Scientist: Which surface does this 66-residue minibinder cover on its target, the rRNA biogenesis protein rrp5 from Acidaminococcus?

Target sequence: MNDVLLKDAIVEIRTCGEFLVKYAATLEEELKKANHPEPVAETVKVEEPALTLEMVRKVAADKSRSGFTKEVRSLIQKYGANKLSDVNAESYVPFMKELEEFGNGK

Starting binder: SSEEEETDKIVKKLAKKYDKAFEKLIEATEDEELKKELKKLKDAVADVFYEMALEYPDPEMFKPLQ

The two are predicted to dock like this:
């Protein structure tokens, strides 16, 4: 019977849950900063759809999880950043295009 | 950097560790609807680890899970 292994898995999942709650609080703090202190170009925003950090983060993480971690890191550095949130929003469209090419054979 | 490389190694290891923990919970679950939700949660947790690595390339962020 796998009762001992199940008990260990339950403890591990609880530890992960506690950690994720703290991470979610950190993200909430970042969202507050992004929404309030940056009324940038709200008055002249063109009709072109803008990518959000959340959309880019999801694709970048999917690519990293799929085996392209080094490529994703290099791309972040190519755009002058050390972490994904430091990539300028003006660059999200070309950044996303390059992300999507990982794994497509081009 | 060496911190980015170490972070990536830690995250890959953590994602595998928790995938296995979730698989054992799923195996012990008889309710098919609950199994589906646990499989979704398993994948969501792994995705979050990879998102964190891209935002916090610092091994110390993951120390509580080590």
């Amino acid at each position: 019977m796998n009762d001992v292994l199940l008990k260990d898995a339950i403890v591990e999942i609880r530890t992960c849950g506690e950690f994720l709650v703290k991470y979610a609080a950190t993200l909430e703090e970042e969202l507050k900063k992004a929404n309030h202190p940056e009324p940038v170009a709200e008055t002249v925003k063109v009709e072109e759809p803008a990518l959000t950090l959340e959309m880019v983060r999801k694709v970048a993480a999917d690519k990293s999880r799929s085996g392209f971690t080094k490529e994703v890191r290099s791309l972040i550095q190519k755009y002058g950043a050390n972490k994904l949130s430091d990539v300028n929003a003006e660059s999200y469209v070309p950044f996303m295009k390059e992300l999507e090419e990982f794994g497509n054979g081009k | 950097s060496s911190e980015e490389e170490e972070t990536d190694k830690i995250v890959k290891k953590l994602a595998k560790k928790y995938d296995k923990a979730f698989e054992k919970l799923i195996e012990a679950t008889e309710d098919e609807e609950l199994k589906k939700e646990l499989k979704k949660l398993k994948d969501a947790v792994a995705d979050v680890f990879y998102e964190m690595a891209l935002e916090y390339p610092d091994p110390e962020m993951f120390k509580p899970l080590q």

Colleague: It covers two mostly helical patches. One is largely hydrophobic, around target Ile13, Phe19 and Tyr23. The other mixes target Arg57, Arg65 and Arg73 with nonpolar residues such as Leu84. All structures and binding effects here are computed, not measured.

Scientist: Let's compare each binder mutant with the parent, the best design so far. Would p.Lys40Glu be worth keeping?

Colleague: Not especially; predicted binding barely changes. Neither lysine nor glutamate makes a lasting target contact from this helix 2 position, which probably explains why the charge reversal is tolerated. The parent stays.

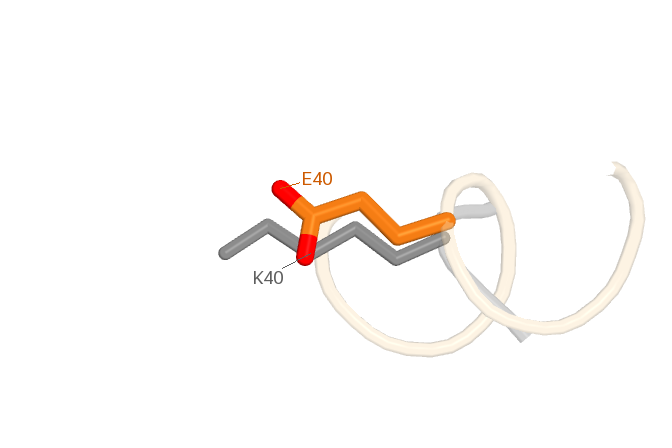
The p.Lys40Glu site, old side chain gray and new orange, with no target residue (blue in other close-ups) near enough to draw. Each close-up shows one of several predicted models, with close polar atoms joined by dashes; the discussion ignores those that don't recur across predictions.

Scientist: Is binding impaired by p.Asp43Glu + p.Ala46Gln + p.Leu65Ile?

Colleague: No, it's predicted to be preserved. Binder Glu43 keeps the salt bridge to target Arg65 but loses a backbone hydrogen bond, and Gln46 rests against that arginine as alanine does. Binder residue 65 shifts from target Thr15 and Phe19 to Glu18 and Lys22. With no net gain, none is kept.

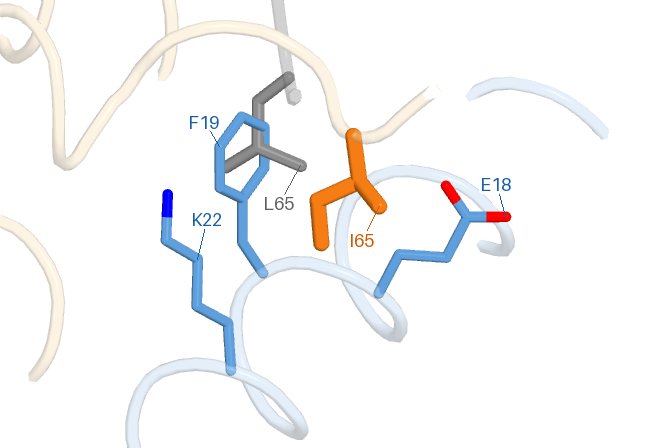
The p.Leu65Ile edit with target Glu18, Phe19 and Lys22, the old binder overlaid on the new pose.

Scientist: Does p.Tyr50Val sacrifice binding strength?

Colleague: Yes, predicted strength is sacrificed. Binder Tyr50, in helix 2, lies against target Ala61, Ser64 and Arg65. The mutant cannot be placed reliably, so its contacts are unknown, but valine is probably too short to cover that patch.

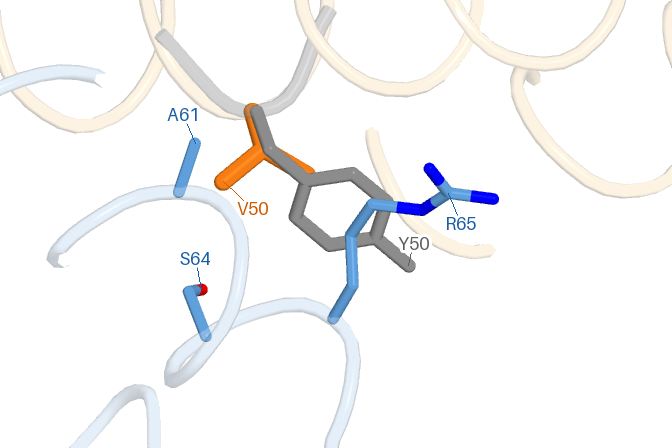
The p.Tyr50Val edit beside target Ala61, Ser64 and Arg65.

Scientist: Predict the consequence of p.Tyr50Glu for target engagement.

Colleague: Probably weaker engagement, again without a dependable bound structure. Glutamate reaches further than valine, so the patch seems to need more than length, perhaps the broad face of a ring.

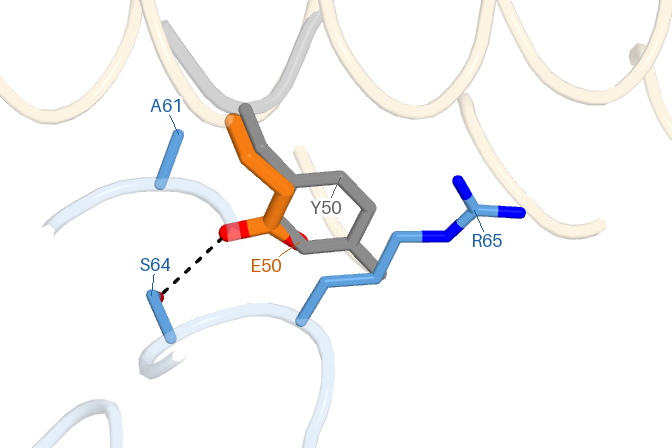
The p.Tyr50Glu edit beside target Ala61, Ser64 and Arg65.

Scientist: If p.Asp8Trp were adopted, would it be worth keeping?

Colleague: No, predicted binding declines. Binder Asp8, in helix 1, touches target Thr69 and forms a salt bridge with Arg73. Where the mutant sits is uncertain, but bulky, neutral tryptophan cannot supply that charge pairing.

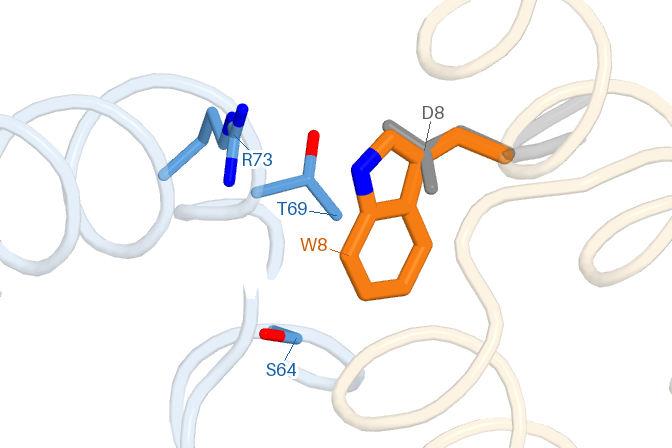
The p.Asp8Trp edit near target Ser64, Thr69 and Arg73.

Scientist: Is binding impaired by p.Met52Leu + p.Leu54Lys + p.Glu55Gln?

Colleague: Yes, severely in the prediction, and no clear arrangement emerges. In the parent, Met52 meets target Phe19 and Tyr23, Leu54 nestles among target Ala60, Val72 and Leu84, and Glu55 pairs with target Arg57. Burying a lysine or losing the salt bridge could be costly, but the edits' effects can't be separated.

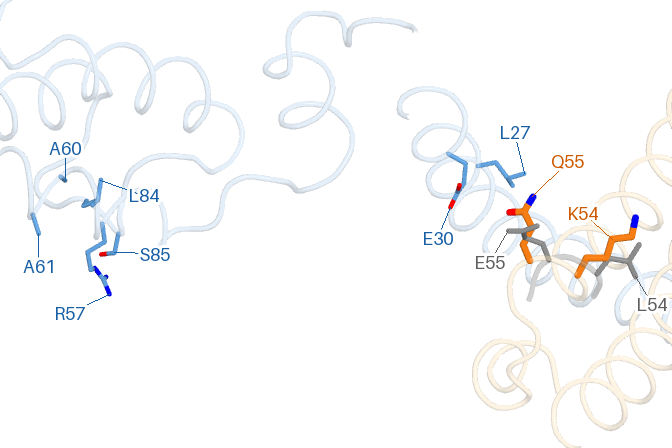
The p.Leu54Lys + p.Glu55Gln edits near target Arg57, Ala60, Leu84 and Ser85.

Scientist: Does p.Met61Phe sacrifice binding strength?

Colleague: No, predicted strength improves greatly. In helix 3, methionine only grazes target Phe19, whereas phenylalanine sits against it, plausibly because a rigid ring suits that aromatic surface. Binder Val45 also gains target Leu20, while binder Phe49 leaves Phe19. This mutant becomes the parent.

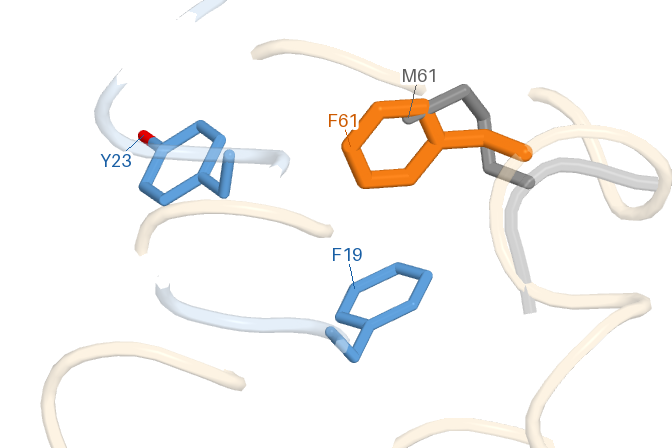
The p.Met61Phe edit with target Phe19 and Tyr23.

Scientist: What would p.Tyr18Val + p.Tyr50Ser + p.Phe61Met do to engagement?

Colleague: Probably weaken it greatly. Three binder rings disappear: Tyr18 from target Glu12 and Cys16, Tyr50 from the patch around target Ser64, and Phe61 from target Phe19. The new contacts are unresolved. Undoing the last gain likely contributes, though each edit's share is unknown.

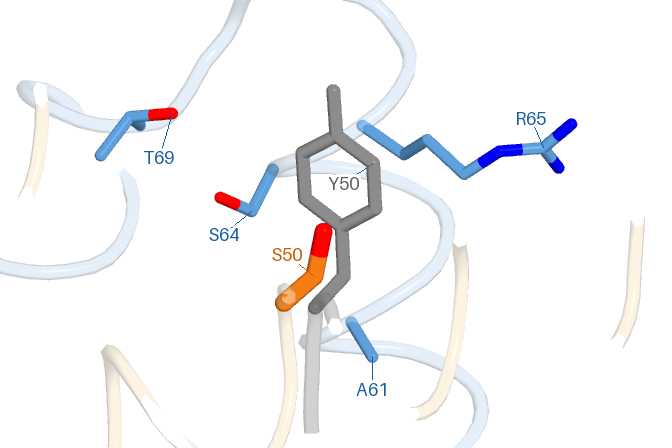
The p.Tyr50Ser edit near target Ala61, Ser64, Arg65 and Thr69.

Scientist: Would p.Tyr50Glu be worth keeping on this parent?

Colleague: No, modelled binding declines. Glutamate still touches target Ala61, Ser64 and Arg65, and even hydrogen-bonds to Ser64, while binder Lys12 gains hydrogen bonds to target Ser64 and Thr69. Extra polar contacts apparently don't repay the loss of the ring.

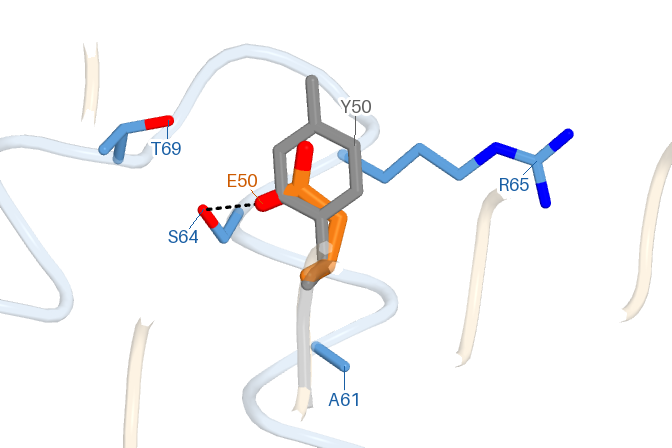
The p.Tyr50Glu edit near target Ala61, Ser64, Arg65 and Thr69.

Scientist: Is binding impaired by p.Leu54Trp?

Colleague: Yes, a large loss is expected. Binder Leu54 fits against target Ala60, Ala61 and Leu84, and its backbone hydrogen-bonds to that of Leu84. The mutant has no trustworthy placement; tryptophan may simply be too big where the chains come so close.

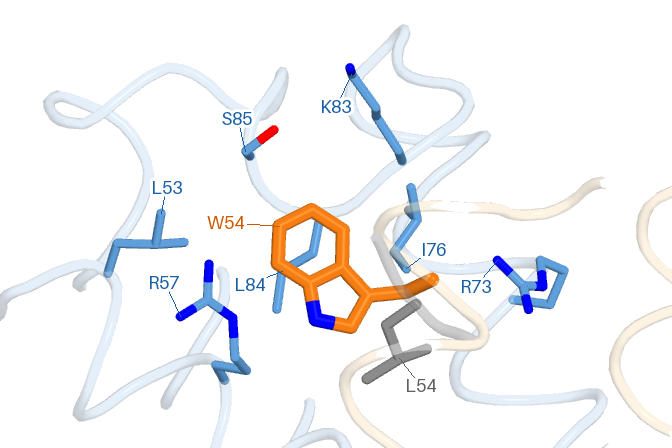
The p.Leu54Trp edit overlaid on the parent's pose, near target Leu53, Ile76 and Leu84.

Scientist: Does p.Asp43Pro + p.Tyr56Lys + p.Phe62Ile sacrifice binding strength?

Colleague: Yes, a great deal of predicted strength. Binder Pro43 loses the salt bridge to target Arg65 and may strain helix 2. Binder loop residue 56 leaves target Tyr23 for Asn82, while residue 62 only brushes target Phe19 either way. No single edit can be blamed.

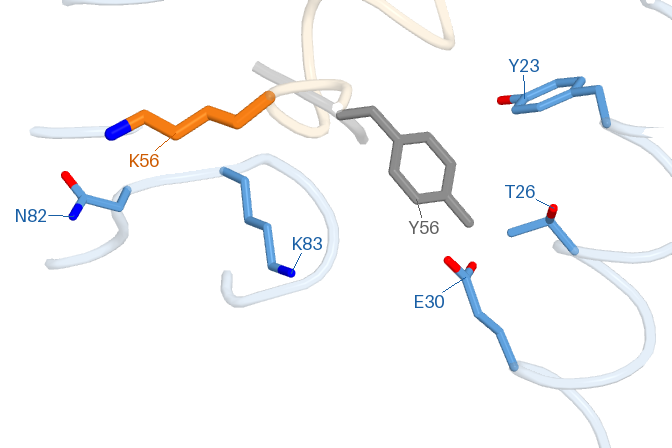
The p.Tyr56Lys edit with target Tyr23, Glu30 and Asn82.

Scientist: Predict the consequence of p.Asp8Pro for engagement.

Colleague: Probably much weaker engagement. Proline touches target Thr69 and Lys70, but the salt bridge to Arg73 is gone. Lacking a backbone amide hydrogen, it may also distort the binder's first helix.

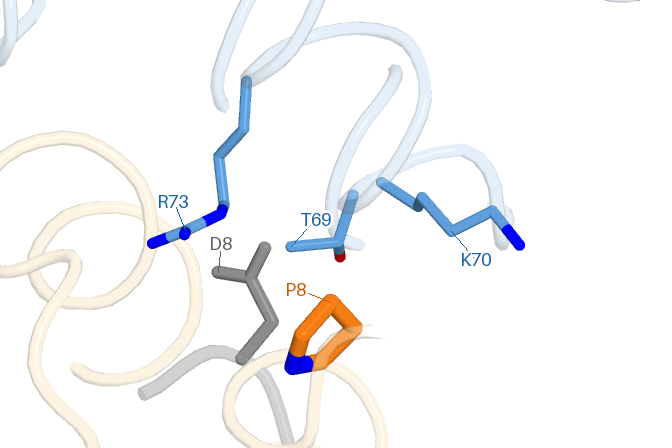
The p.Asp8Pro edit beside target Thr69, Lys70 and Arg73.

Scientist: Would p.Ala46Glu + p.Met52Trp + p.Leu65Met be worth adopting?

Colleague: No, computed binding falls sharply. Binder Glu46 adds a salt bridge to target Arg65, but Trp52 keeps only target Tyr23, losing Phe19 and Leu20, and binder Met65 loses target Thr15. Helix 1 also sheds contacts with target Leu6, Ala9 and Ile13. The combined loss of packing seems to outweigh the new charge pair.

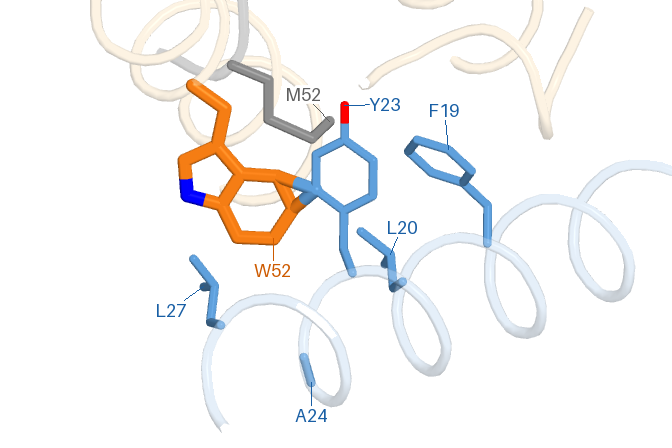
The p.Met52Trp edit among target Phe19, Leu20 and Tyr23.

Scientist: Is binding impaired by p.Asp43Gln?

Colleague: Yes, it's predicted to be impaired. Aspartate offers target Arg65 a salt bridge and a backbone hydrogen bond; neutral glutamine offers just a hydrogen bond. Since glutamate is tolerated here in an earlier combination, the negative charge probably matters.

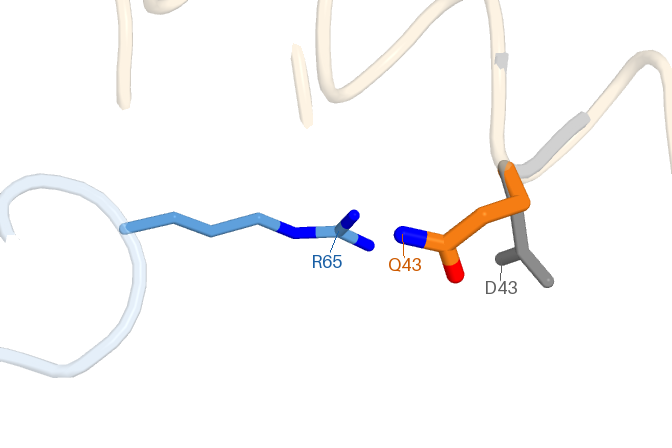
The p.Asp43Gln edit facing target Arg65.

Scientist: Does p.Asp8Glu sacrifice binding strength?

Colleague: Yes, modelled strength drops steeply. Yet glutamate keeps the contact with target Thr69 and the salt bridge to Arg73, and adds packing against that arginine. The contacts don't explain the loss, but charge alone is evidently not enough.

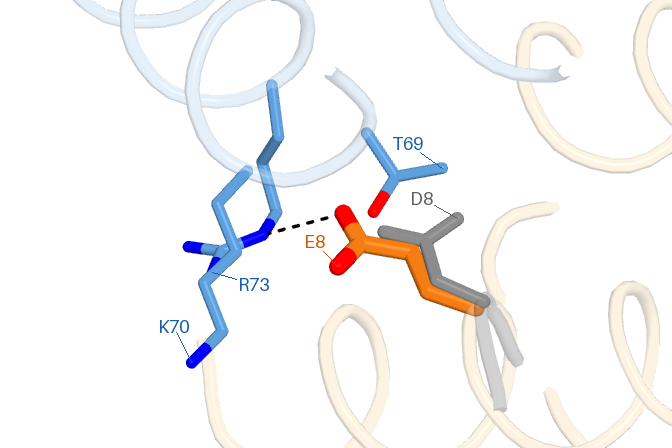
The p.Asp8Glu edit beside target Thr69, Lys70 and Arg73.

Scientist: What do you predict for p.Glu23Asp + p.Val48Thr + p.Asp58Ser?

Colleague: Probably stronger engagement. Binder residues 23, in helix 1, and 58, in a loop, have no persistent target contact before or after, and Thr48 leans on target Tyr23 as valine does. Neither the cause nor the responsible edit is apparent. All three pass into the new parent.

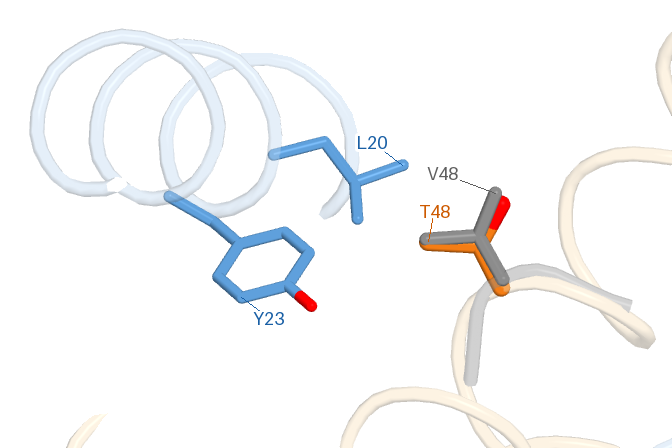
The p.Val48Thr edit with target Leu20 and Tyr23.

Scientist: If p.Tyr56His were adopted, would it be worth keeping?

Colleague: Yes, predicted binding improves. The binder's tyrosine touches target Tyr23 and hydrogen-bonds to target Glu30. Histidine instead both touches and hydrogen-bonds to Tyr23, while binder Thr48 slips off that ring. The smaller polar ring may match Tyr23 better. This becomes the parent.

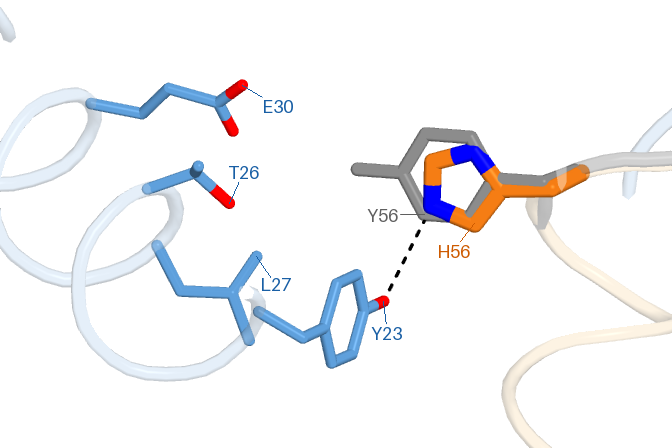
The p.Tyr56His edit near target Tyr23, Thr26, Leu27 and Glu30.

Scientist: Is binding impaired by p.Thr48Ser?

Colleague: No, it's expected to hold. Binder Thr48 now only skims target Leu20, and serine makes no stable contact, so the missing methyl group probably contributes little. The parent keeps threonine.

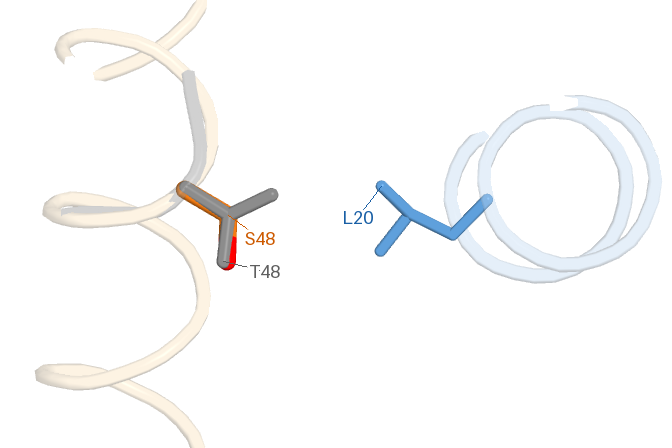
The p.Thr48Ser edit near target Leu20.

Scientist: Does p.Ile10Leu + p.Lys36Glu + p.His56Tyr sacrifice binding strength?

Colleague: Yes, computed strength is sacrificed. Binder positions 10 and 36 make no regular target contact in either form. Restored Tyr56 touches target Tyr23 without histidine's hydrogen bond. That agrees with the earlier single edit, although the other two changes could contribute.

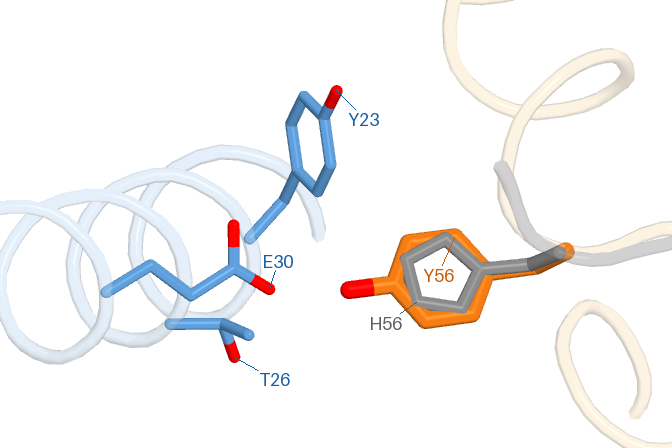
The p.His56Tyr edit near target Tyr23, Thr26 and Glu30.

Scientist: Which design comes out best overall?

Colleague: The one carrying p.Glu23Asp + p.Val48Thr + p.Tyr56His + p.Asp58Ser + p.Met61Phe. It is predicted to bind far better than the start, with a confidently modelled interface.

Final binder: SSEEEETDKIVKKLAKKYDKAFDKLIEATEDEELKKELKKLKDAVADTFYEMALEHPSPEFFKPLQ

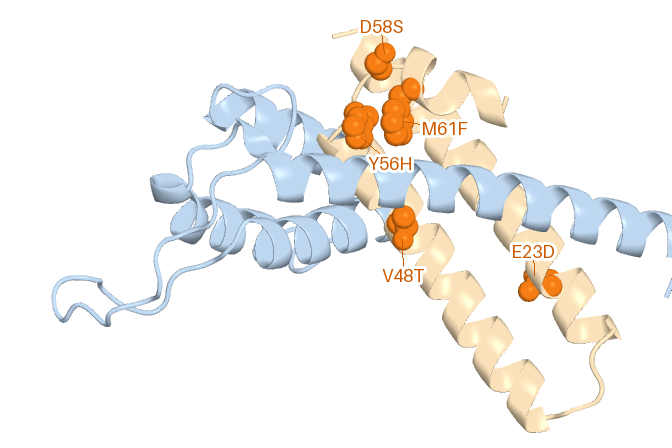
The whole final complex, target pale blue and binder pale orange, with side chains that differ from the start as orange spheres.

Scientist: So what does this target want from a binder?

Colleague: Around target Phe19 and Tyr23, the predictions favor rings: phenylalanine at binder position 61, the largest gain, and a hydrogen-bonding histidine at 56. Binder Met52 also lies across that patch, though it is only changed alongside other edits.

On the arginine-rich patch, they favor binder Asp8 against target Arg73, an acidic residue at binder 43 against target Arg65, and binder Tyr50 over target Ala61, Ser64 and Arg65. Binder Leu54 fits beside target Leu84, with neighboring Glu55 pairing with target Arg57. Binder positions 40 and 48 appear more forgiving.

The predictions argue against tryptophan at 54, valine or glutamate at 50, neutralizing 43, and replacing Asp8, even with glutamate. Nor do they reward an added hydrogen bond or salt bridge when aromatic or hydrophobic packing is given up for it.